# Binding an arginine-rich edge of a ferredoxin

An arginine, the last of three in a row, marks a strongly positive loop on the ferredoxin component of the naphthalene 1,2-dioxygenase/salicylate 5-hydroxylase systems from Actinomycetota. That loop and the neighboring strands form the target site for a helical minibinder of 92 residues.

Target sequence: MTADWVAVATTKELSRRRKLRVELDGVAIALFQAQDRVYAFADLCVHQDRSLSRGTLLHGKVICPGHQWQFDLETGYEADQDRCQPVYPVRVDESGTVYVNPTPRESPLHTGEEARA

Starting binder sequence: GKLSPKEQEVFEEFMQNLMEDDDFDEEMIRELKKMRGELLKEFEAFIAKMRKEKPGEREYARHFFRFLERMLRFLRRILRAIKRRLGLHRNQ

Predicted starting complex, target first:
């Protein structure tokens, strides 16, 4: 474990609902389990502050309940709007503990200027 | 019409999203699972609409979201009513 990783949940908590809201350093984080992977997003949608943990999972995307913006689970990228939701690195250990790094990933090159805001 | 393999995967996503609703306890989820056949018929009607309209991926997802919300509102009412009837008959 590195000092930067924070335990936030277990895979047991995620297996029932695939979606879980947790708090990391005062920031709301949405966790998603899809296939065999866990993903971590800032919970408040960049569009209208809707909770992504209450969104709908379909075809490798999470659909925001507000105006149905659709964020790719791998990248956080919303292709029609050319915007990114902040995403965070995730690790899962052998015991099923989910760790999140509170430093969000660098945004894709498509929205470099917006990613700095 | 039979569902294609990809459409079957969407049906399983639909069922999974239904079972994840915060308002459903374990008994309601068991009753929901017994309704799989009825839910499949509703889903087949949704698919028939999608096959006719041929929406792009983003519009498909919006249709799916609206269909799911409509079914959740319906199921919340039905499953609460079933739970109340069962409670009246064998409440101990």
């Amino acid at each position: 474990m590195t000092a930067d990783w924070v335990a936030v949940a277990t895979t047991k908590e995620l297996s029932r609902r695939r979606k879980l809201r947790v708090e990391l350093d005062g920031v709301a984080i949405a966790l998603f389990q899809a296939q065999d992977r866990v993903y971590a997003f800032a919970d408040l949608c960049v569009h209208q502050d809707r909770s992504l943990s209450r969104g709908t999972l379909l075809h490798g995307k999470v659909i925001c309940p507000g105006h149905q913006w659709q964020f790719d689970l791998e990248t956080g990228y919303e292709a029609d709007q050319d915007r990114c939701q902040p995403v965070y690195p995730v690790r899962v250990d052998e015991s099923g503990t989910v760790y999140v790094n509170p430093t969000p990933r660098e945004s894709p090159l498509h929205t470099g200027e917006e990613a700095r805001a | 019409g039979k569902l294609s393999p990809k459409e079957q995967e969407v049906f399983e996503e639909f069922m999974q999203n239904l079972m994840e609703d915060d308002d459903f306890d374990e008994e309601m989820i068991r009753e929901l699972k017994k309704m799989r056949g009825e839910l499949l018929k509703e889903f087949e009607a949704f698919i028939a609409k999608m096959r006719k309209e041929k929406p792009g991926e983003r519009e498909y997802a919006r249709h799916f979201f609206r269909f799911l919300e409509r079914m959740l509102r319906f199921l919340r009412r039905i499953l609460r009513a079933i739970k109340r009837r069962l409670g009246l008959h064998r409440n101990q």

All structures and binding outcomes here are computational estimates, and none has been measured. Every substitution is in the binder, and each mutant is built on, and compared with, the best design so far.

## A61L

Would A61L tighten or loosen the predicted grip on the target? Neither, likely. Ala61, in the binder's third helix, only grazes the target's Leu58, Ile63 and Gln70. Leucine rests against them and reaches target Lys61, but the fuller contact brings no clear benefit, so alanine stays.

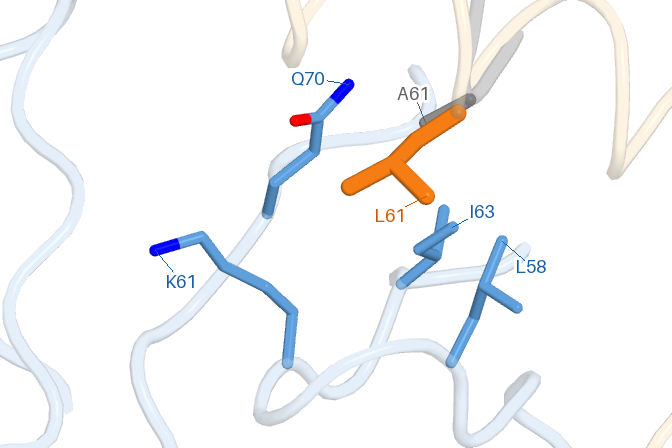
A61L with target Leu58, Lys61, Ile63 and Gln70, showing the old side chain in gray, the new one in orange and target residues in blue. Here and below, any dashes link polar atoms that lie close in one sampled model; only those that persist from model to model count as bonds in the text.

## D22E

What would you expect from D22E? Expect roughly unchanged binding. Asp22, in the loop after the binder's first helix, forms a salt bridge with target Arg17. The longer glutamate lies against that arginine without the bridge, which suggests the pairing is dispensable. The starting design stands.

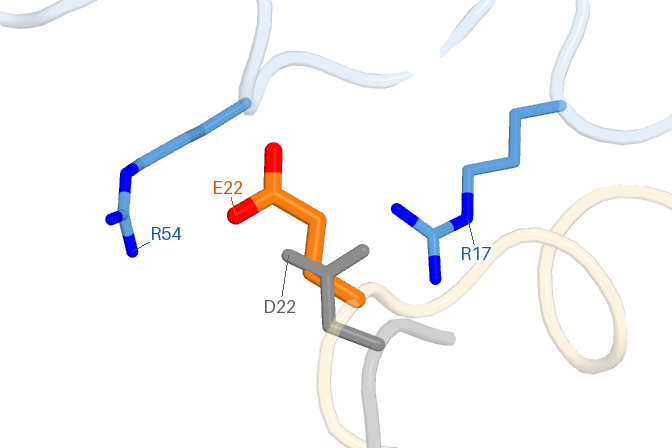
D22E beside target Arg17 and Arg54.

## D22P and K52R

Are D22P and K52R bad news for binding? No, the prediction is neutral. Proline gives up the salt bridge and only brushes target Arg17 and Arg54, while position 52, in the second helix, has no lasting target contact with either side chain. Neither substitution is kept.

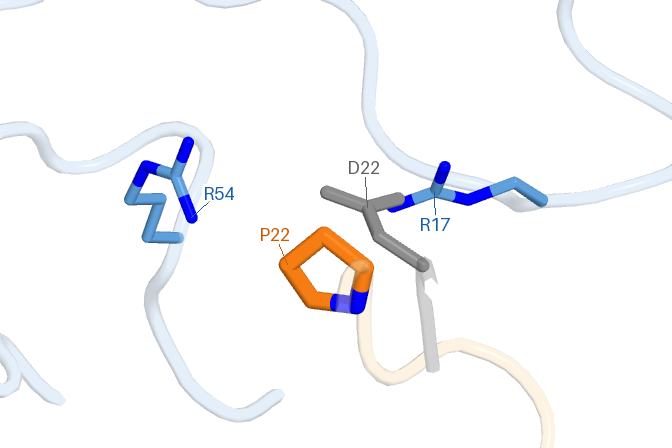
D22P beside target Arg17 and Arg54.

## E20D and F65A

Would E20D with F65A tighten or loosen the grip? Tighten it greatly, the prediction says. In the first helix, Glu20 forms salt bridges with target Arg18 and Lys19. The shorter Asp20 keeps the Arg18 bridge and hydrogen bonds to that residue's backbone. In the third helix, Phe65 lies against target Ile63, Pro65 and Gln68, whereas Ala65 sits on Thr56 and Ile63.

Elsewhere, binder Arg66 gains a hydrogen bond to target Gln68, binder Arg76 approaches target Arg54, and binder Asp22 loses its bridge. Smaller side chains may let the helices settle better, though neither substitution can be credited alone. Both carry forward.

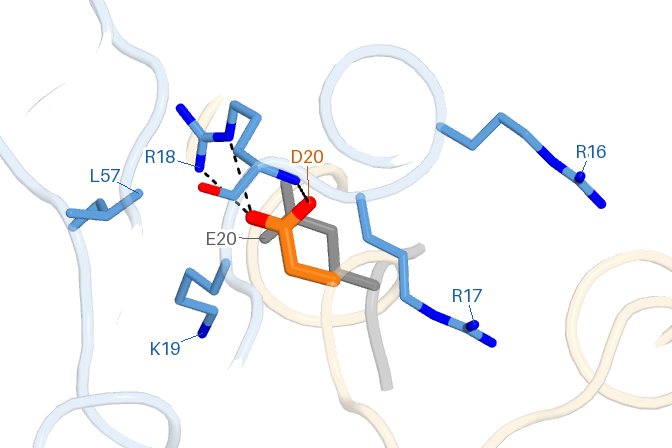
E20D with target Arg16 through Lys19 and Leu57.

## D20W and R62L

What should happen with D20W and R62L? Expect much weaker binding. Trp20 leans on target Arg17 and Arg18 without aspartate's salt bridge or hydrogen bond. In the third helix, Leu62 still touches target Gln68 but lacks arginine's bridge to target Asp80. Binder Glu13, Gln16 and Arg66 also lose contacts. Lost charge pairing is a plausible cause, and the mutant is set aside.

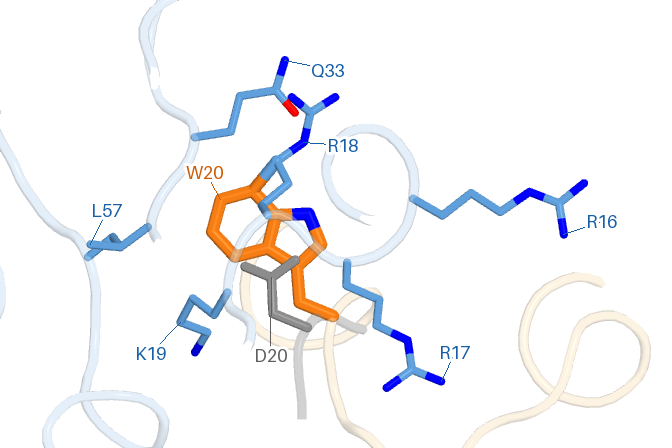
D20W with target Arg16 through Lys19, Gln33 and Leu57.

## Y60F

Does Y60F spell trouble for binding? No, predicted binding rises. Tyr60, in the third helix, has no consistent target contact, while phenylalanine settles against target Leu58. Removing the hydroxyl probably suits the ring to this nonpolar neighbor. Phe60 joins Asp20 and Ala65 in the best design so far.

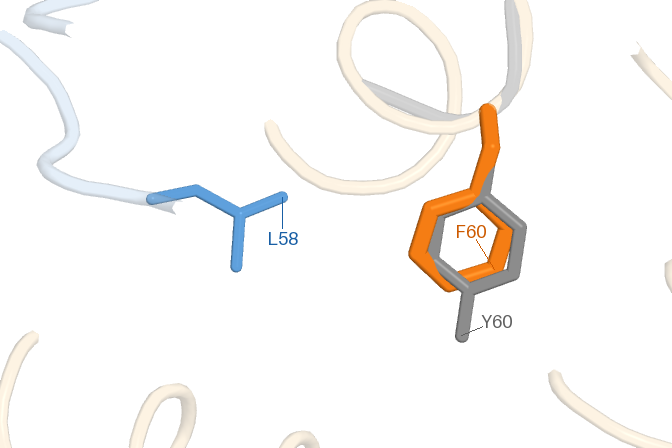
Y60F next to target Leu58.

## D20T

Would D20T strengthen or weaken the modelled hold? Weaken it. Threonine touches target Arg17 and Arg18 but loses aspartate's salt bridge and hydrogen bond to Arg18. Binder Asp22 regains its bridge to target Arg17, which apparently cannot make up for a neutral side chain at position 20. Asp20 stays.

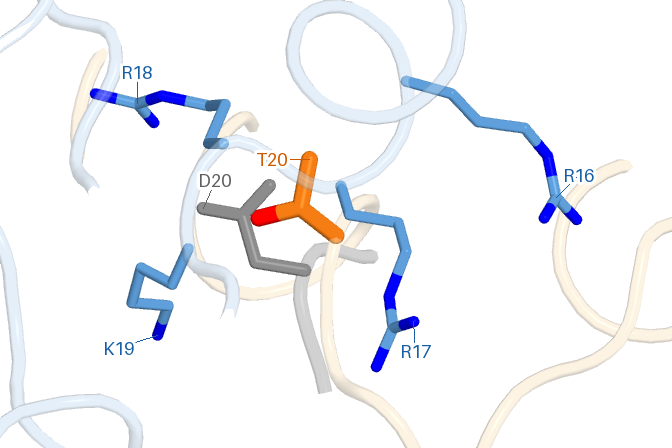
D20T beside target Arg16 through Lys19.

## F64S

What would you expect from F64S? Expect far weaker binding. Phe64, in the third helix, covers target Thr56 and Leu58. The small, polar serine scarcely reaches Leu58, and binder Phe60 loses its contact there too. Binder Asn17 gains contacts with target Lys19 and Thr56, but the lost nonpolar packing seems to matter more. Phe64 is retained.

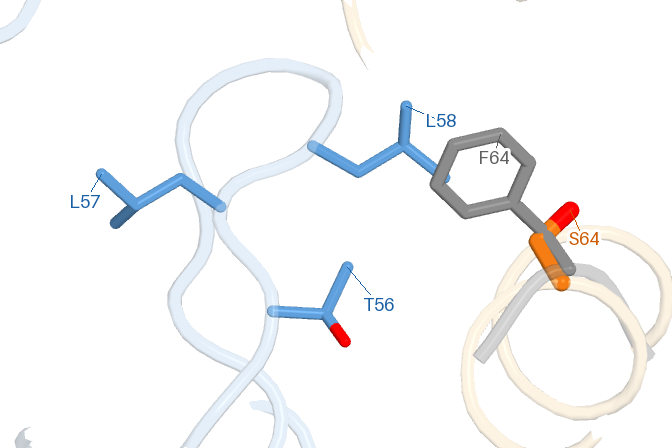
F64S with target Thr56, Leu57 and Leu58.

## R76K

Is R76K bad news for binding? No, predicted binding hardly moves. Arg76, in the third helix, sits near the like charge of target Arg54, whereas lysine makes no persistent target contact. Any repulsion relieved is probably minor, and the substitution is not kept.

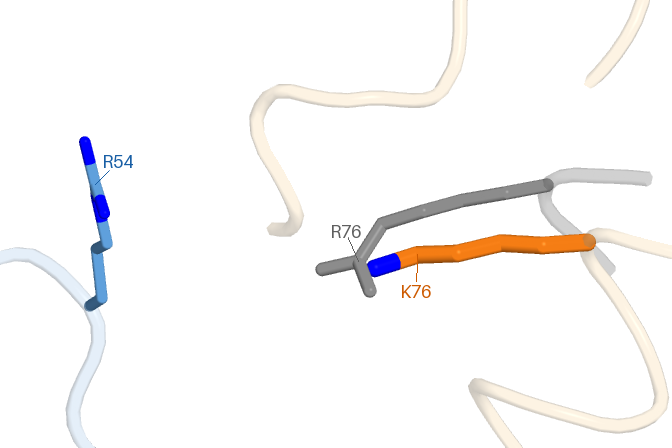
R76K near target Arg54.

## D21T

Would D21T tighten or loosen the computed grip? Probably neither. This binder loop residue hydrogen bonds to target Arg17 through its backbone, and threonine does the same, which may explain why the side chain matters little. Asp21 remains.

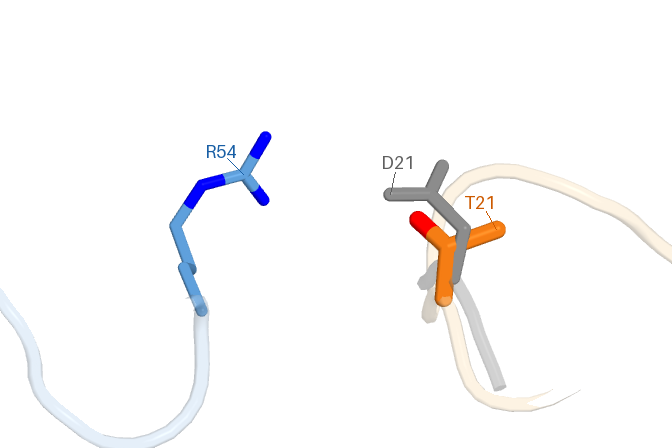
D21T near target Arg54.

## E38V and N91S

What should follow from E38V and N91S together? Expect about the same binding. Position 38 lies in the binder's second helix and position 91 in its tail, and neither engages the target steadily before or after. The best design so far is unchanged.

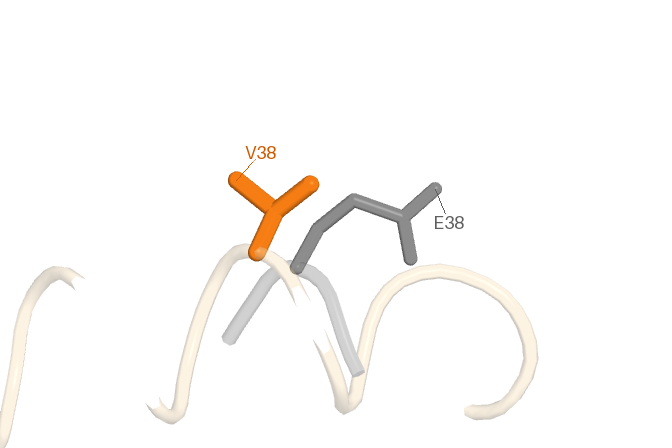
E38V, with no target residue close enough to draw.

## D20Q and I29W

Do D20Q and I29W hurt binding? Yes, predicted binding suffers badly. Neutral Gln20 rests on target Arg17 and gives up aspartate's bonds to Arg18. In the second helix, Ile29 skims target Arg16, while Trp29 finds no regular partner.

Binder Glu26 also loses its salt bridge to target Arg16, although binder Gln16 and Asp22 gain polar contacts. The missing charge at position 20 fits the D20T result, but tryptophan may share the blame. Both substitutions are dropped.

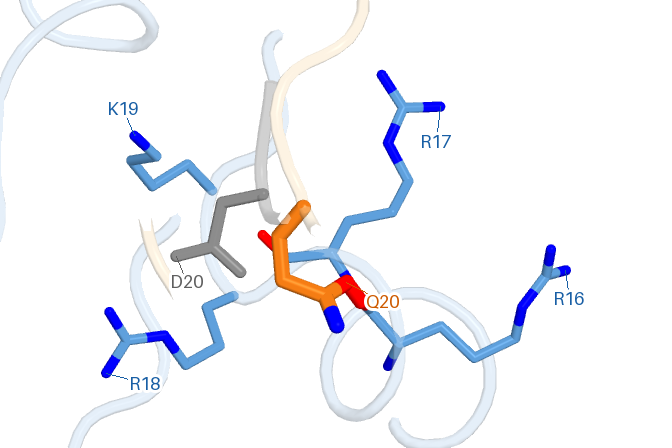
D20Q beside target Arg16 through Lys19.

## N17M and E26W

Would N17M with E26W tighten or loosen the predicted grip? Loosen it sharply. Asn17, in the first helix, hydrogen bonds to the backbone of target Leu57, and Glu26, in the second, pairs with target Arg16. Methionine and tryptophan are ill suited to those polar roles, but the mutant cannot be placed reliably on the target, so its contacts are unknown. Neither is kept.

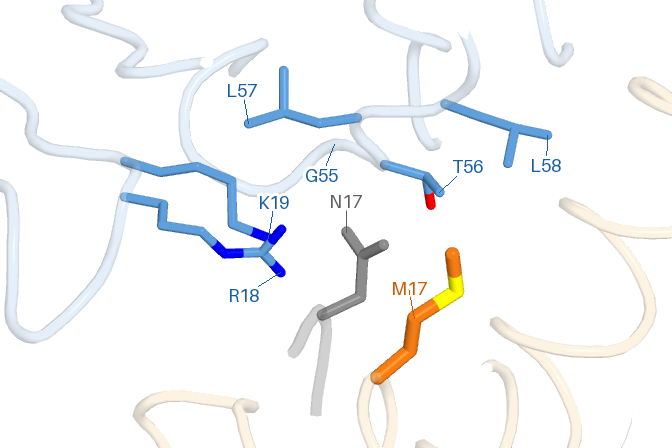
N17M with target Arg18, Lys19 and Gly55 through Leu58.

## D25M

What would you expect from D25M? Expect much weaker binding. Asp25, in the binder's loop, has no sustained target contact, yet the methionine mutant has no dependable bound arrangement. The contacts do not explain this. Aspartate may help shape the loop, and it stays.

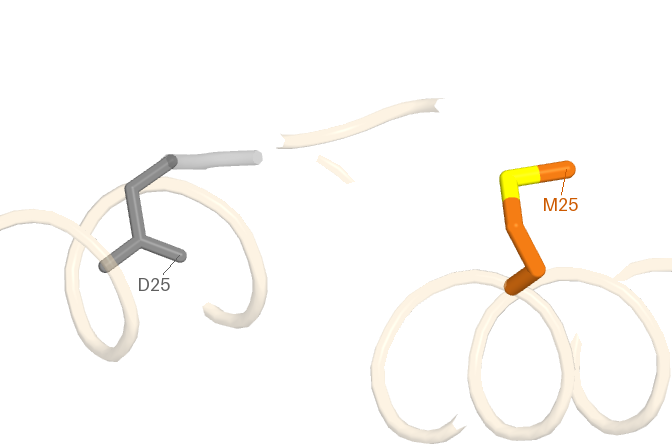
D25M laid onto the earlier design's pose, with no target residue close enough to draw.

## A61Q and R62Y

Are A61Q and R62Y bad news? Yes, computed binding falls steeply. Gln61 presses on target Leu58 but loses alanine's light touch on Ile63 and Gln70. Tyr62 stays against target Gln68 without arginine's salt bridge to Asp80. A polar group beside leucine, the lost charge, or both could be responsible. The mutant is set aside.

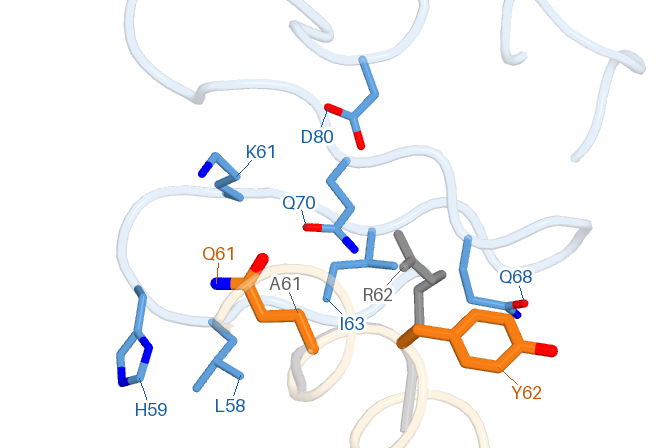
A61Q and R62Y with target residues including Leu58, Ile63, Gln68, Gln70 and Asp80.

## D20W

Would D20W alone strengthen or weaken the modelled hold? Weaken it greatly. Tryptophan spreads over target Arg17, Arg18, Lys19 and Leu57, but aspartate's bonds to Arg18 vanish, and binder Glu13 and Gln16 lose their contacts with that arginine too. Bulk appears to be no replacement for charge here, even with binder Arg62 intact. Asp20 stays.

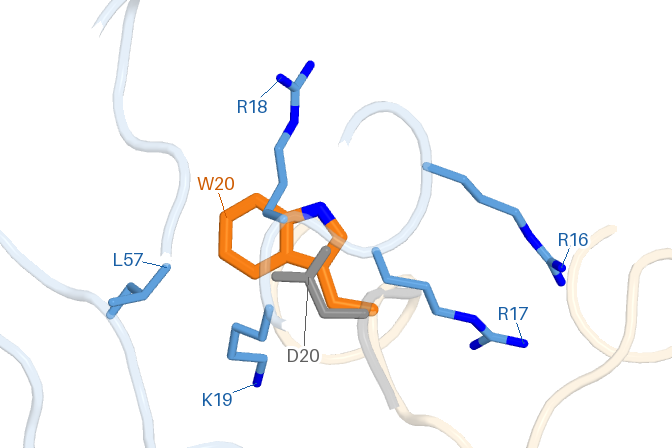
D20W with target Arg16 through Lys19 and Leu57.

## R58Y and L68V

What should happen with R58Y and L68V? Expect stronger binding. In the third helix, Arg58 bridges to target Glu78 and Asp80 but lies near the positive target Lys61. Tyrosine avoids that like-charge encounter, keeps the backbone hydrogen bond to target Gln70, touches Asp80 and hydrogen bonds to Glu78.

Farther along the helix, the smaller Val68 rests on target Thr56 as leucine does. Binder Asn17 now touches Thr56 too, while binder Arg62 loses its bridge to target Asp80. Either substitution could supply the gain, and both carry forward.

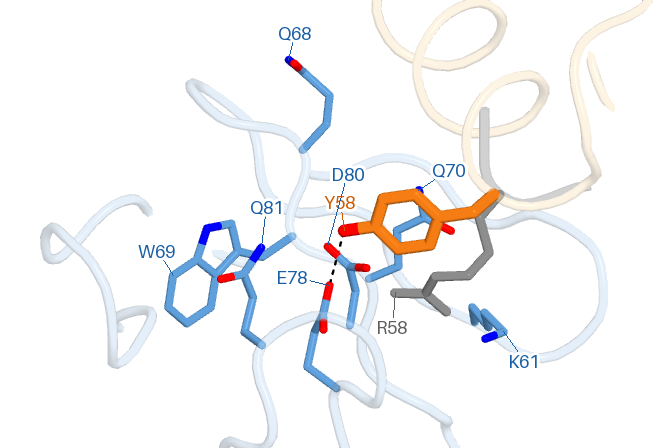
R58Y with target residues including Lys61, Gln70, Glu78 and Asp80.

## D22E and Y58R

Do D22E and Y58R spell trouble? No, predicted binding is about the same. Binder Asp22 now pairs with target Arg54, and glutamate keeps that bridge while adding another to target Arg21. Arg58 recovers its bridges to target Glu78 and Asp80, along with its closeness to Lys61. This hints that tyrosine is not essential, although Glu22 could be masking a loss. Neither substitution is kept.

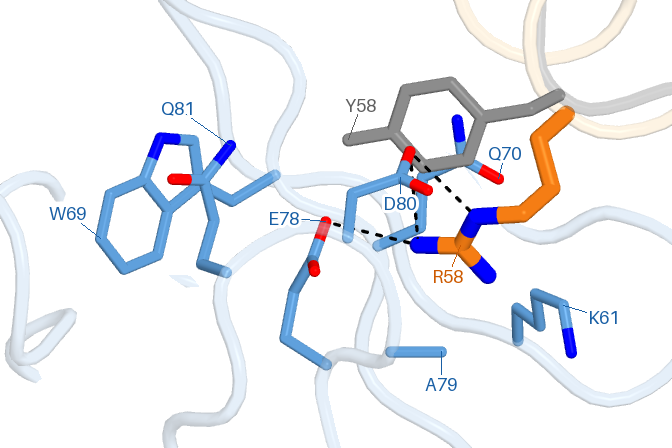
Y58R with target residues including Lys61, Gln70, Glu78 and Asp80.

## E20D, R58Y, Y60F, F65A and L68V together

The best design overall is the R58Y and L68V mutant, which also carries E20D, Y60F and F65A. Its predicted binding is far better than that of the starting design, and its interface is modelled with confidence.

Final binder sequence: GKLSPKEQEVFEEFMQNLMDDDDFDEEMIRELKKMRGELLKEFEAFIAKMRKEKPGEYEFARHFARFVERMLRFLRRILRAIKRRLGLHRNQ

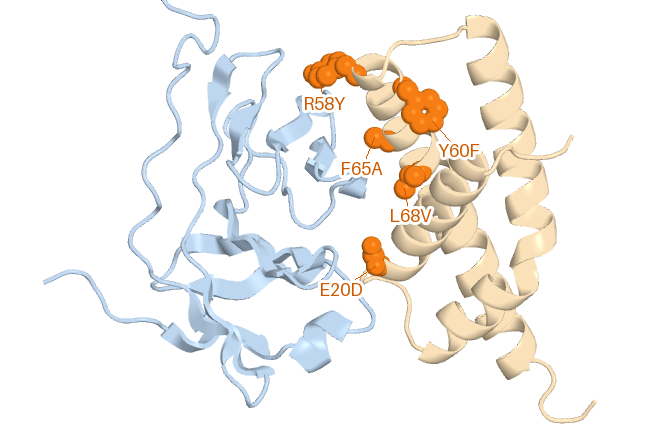
The whole final complex, with the target in pale blue, the binder in pale orange and side chains that differ from the start as orange spheres.

## What this target wants from a binder

At the target's positive loop, the predictions favor aspartate at binder position 20, where it meets both the charge and the backbone of target Arg18. Binder Glu13 pairs with the same arginine, Glu26 with target Arg16, and Asp22 and Asp23 with target Arg54, while binder Asn17 hydrogen bonds to the backbone of target Leu57. Binder positions 21 and 22 tolerate the replacements tried.

Over the target's strands, the predictions favor phenylalanines at binder positions 60 and 64 against target Leu58. The small, nonpolar Ala65 and Val68 sit well on target Thr56, though each is tested only alongside another substitution. Binder position 58 appears to accept tyrosine or arginine facing target Gln70, Glu78 and Asp80.

The predictions argue against a neutral or bulky residue at binder position 20, a small polar one at 64, and methionine in place of Asp25. With less certainty, because the evidence comes from paired substitutions, they also favor keeping the binder's Asn17, Glu26 and Arg62.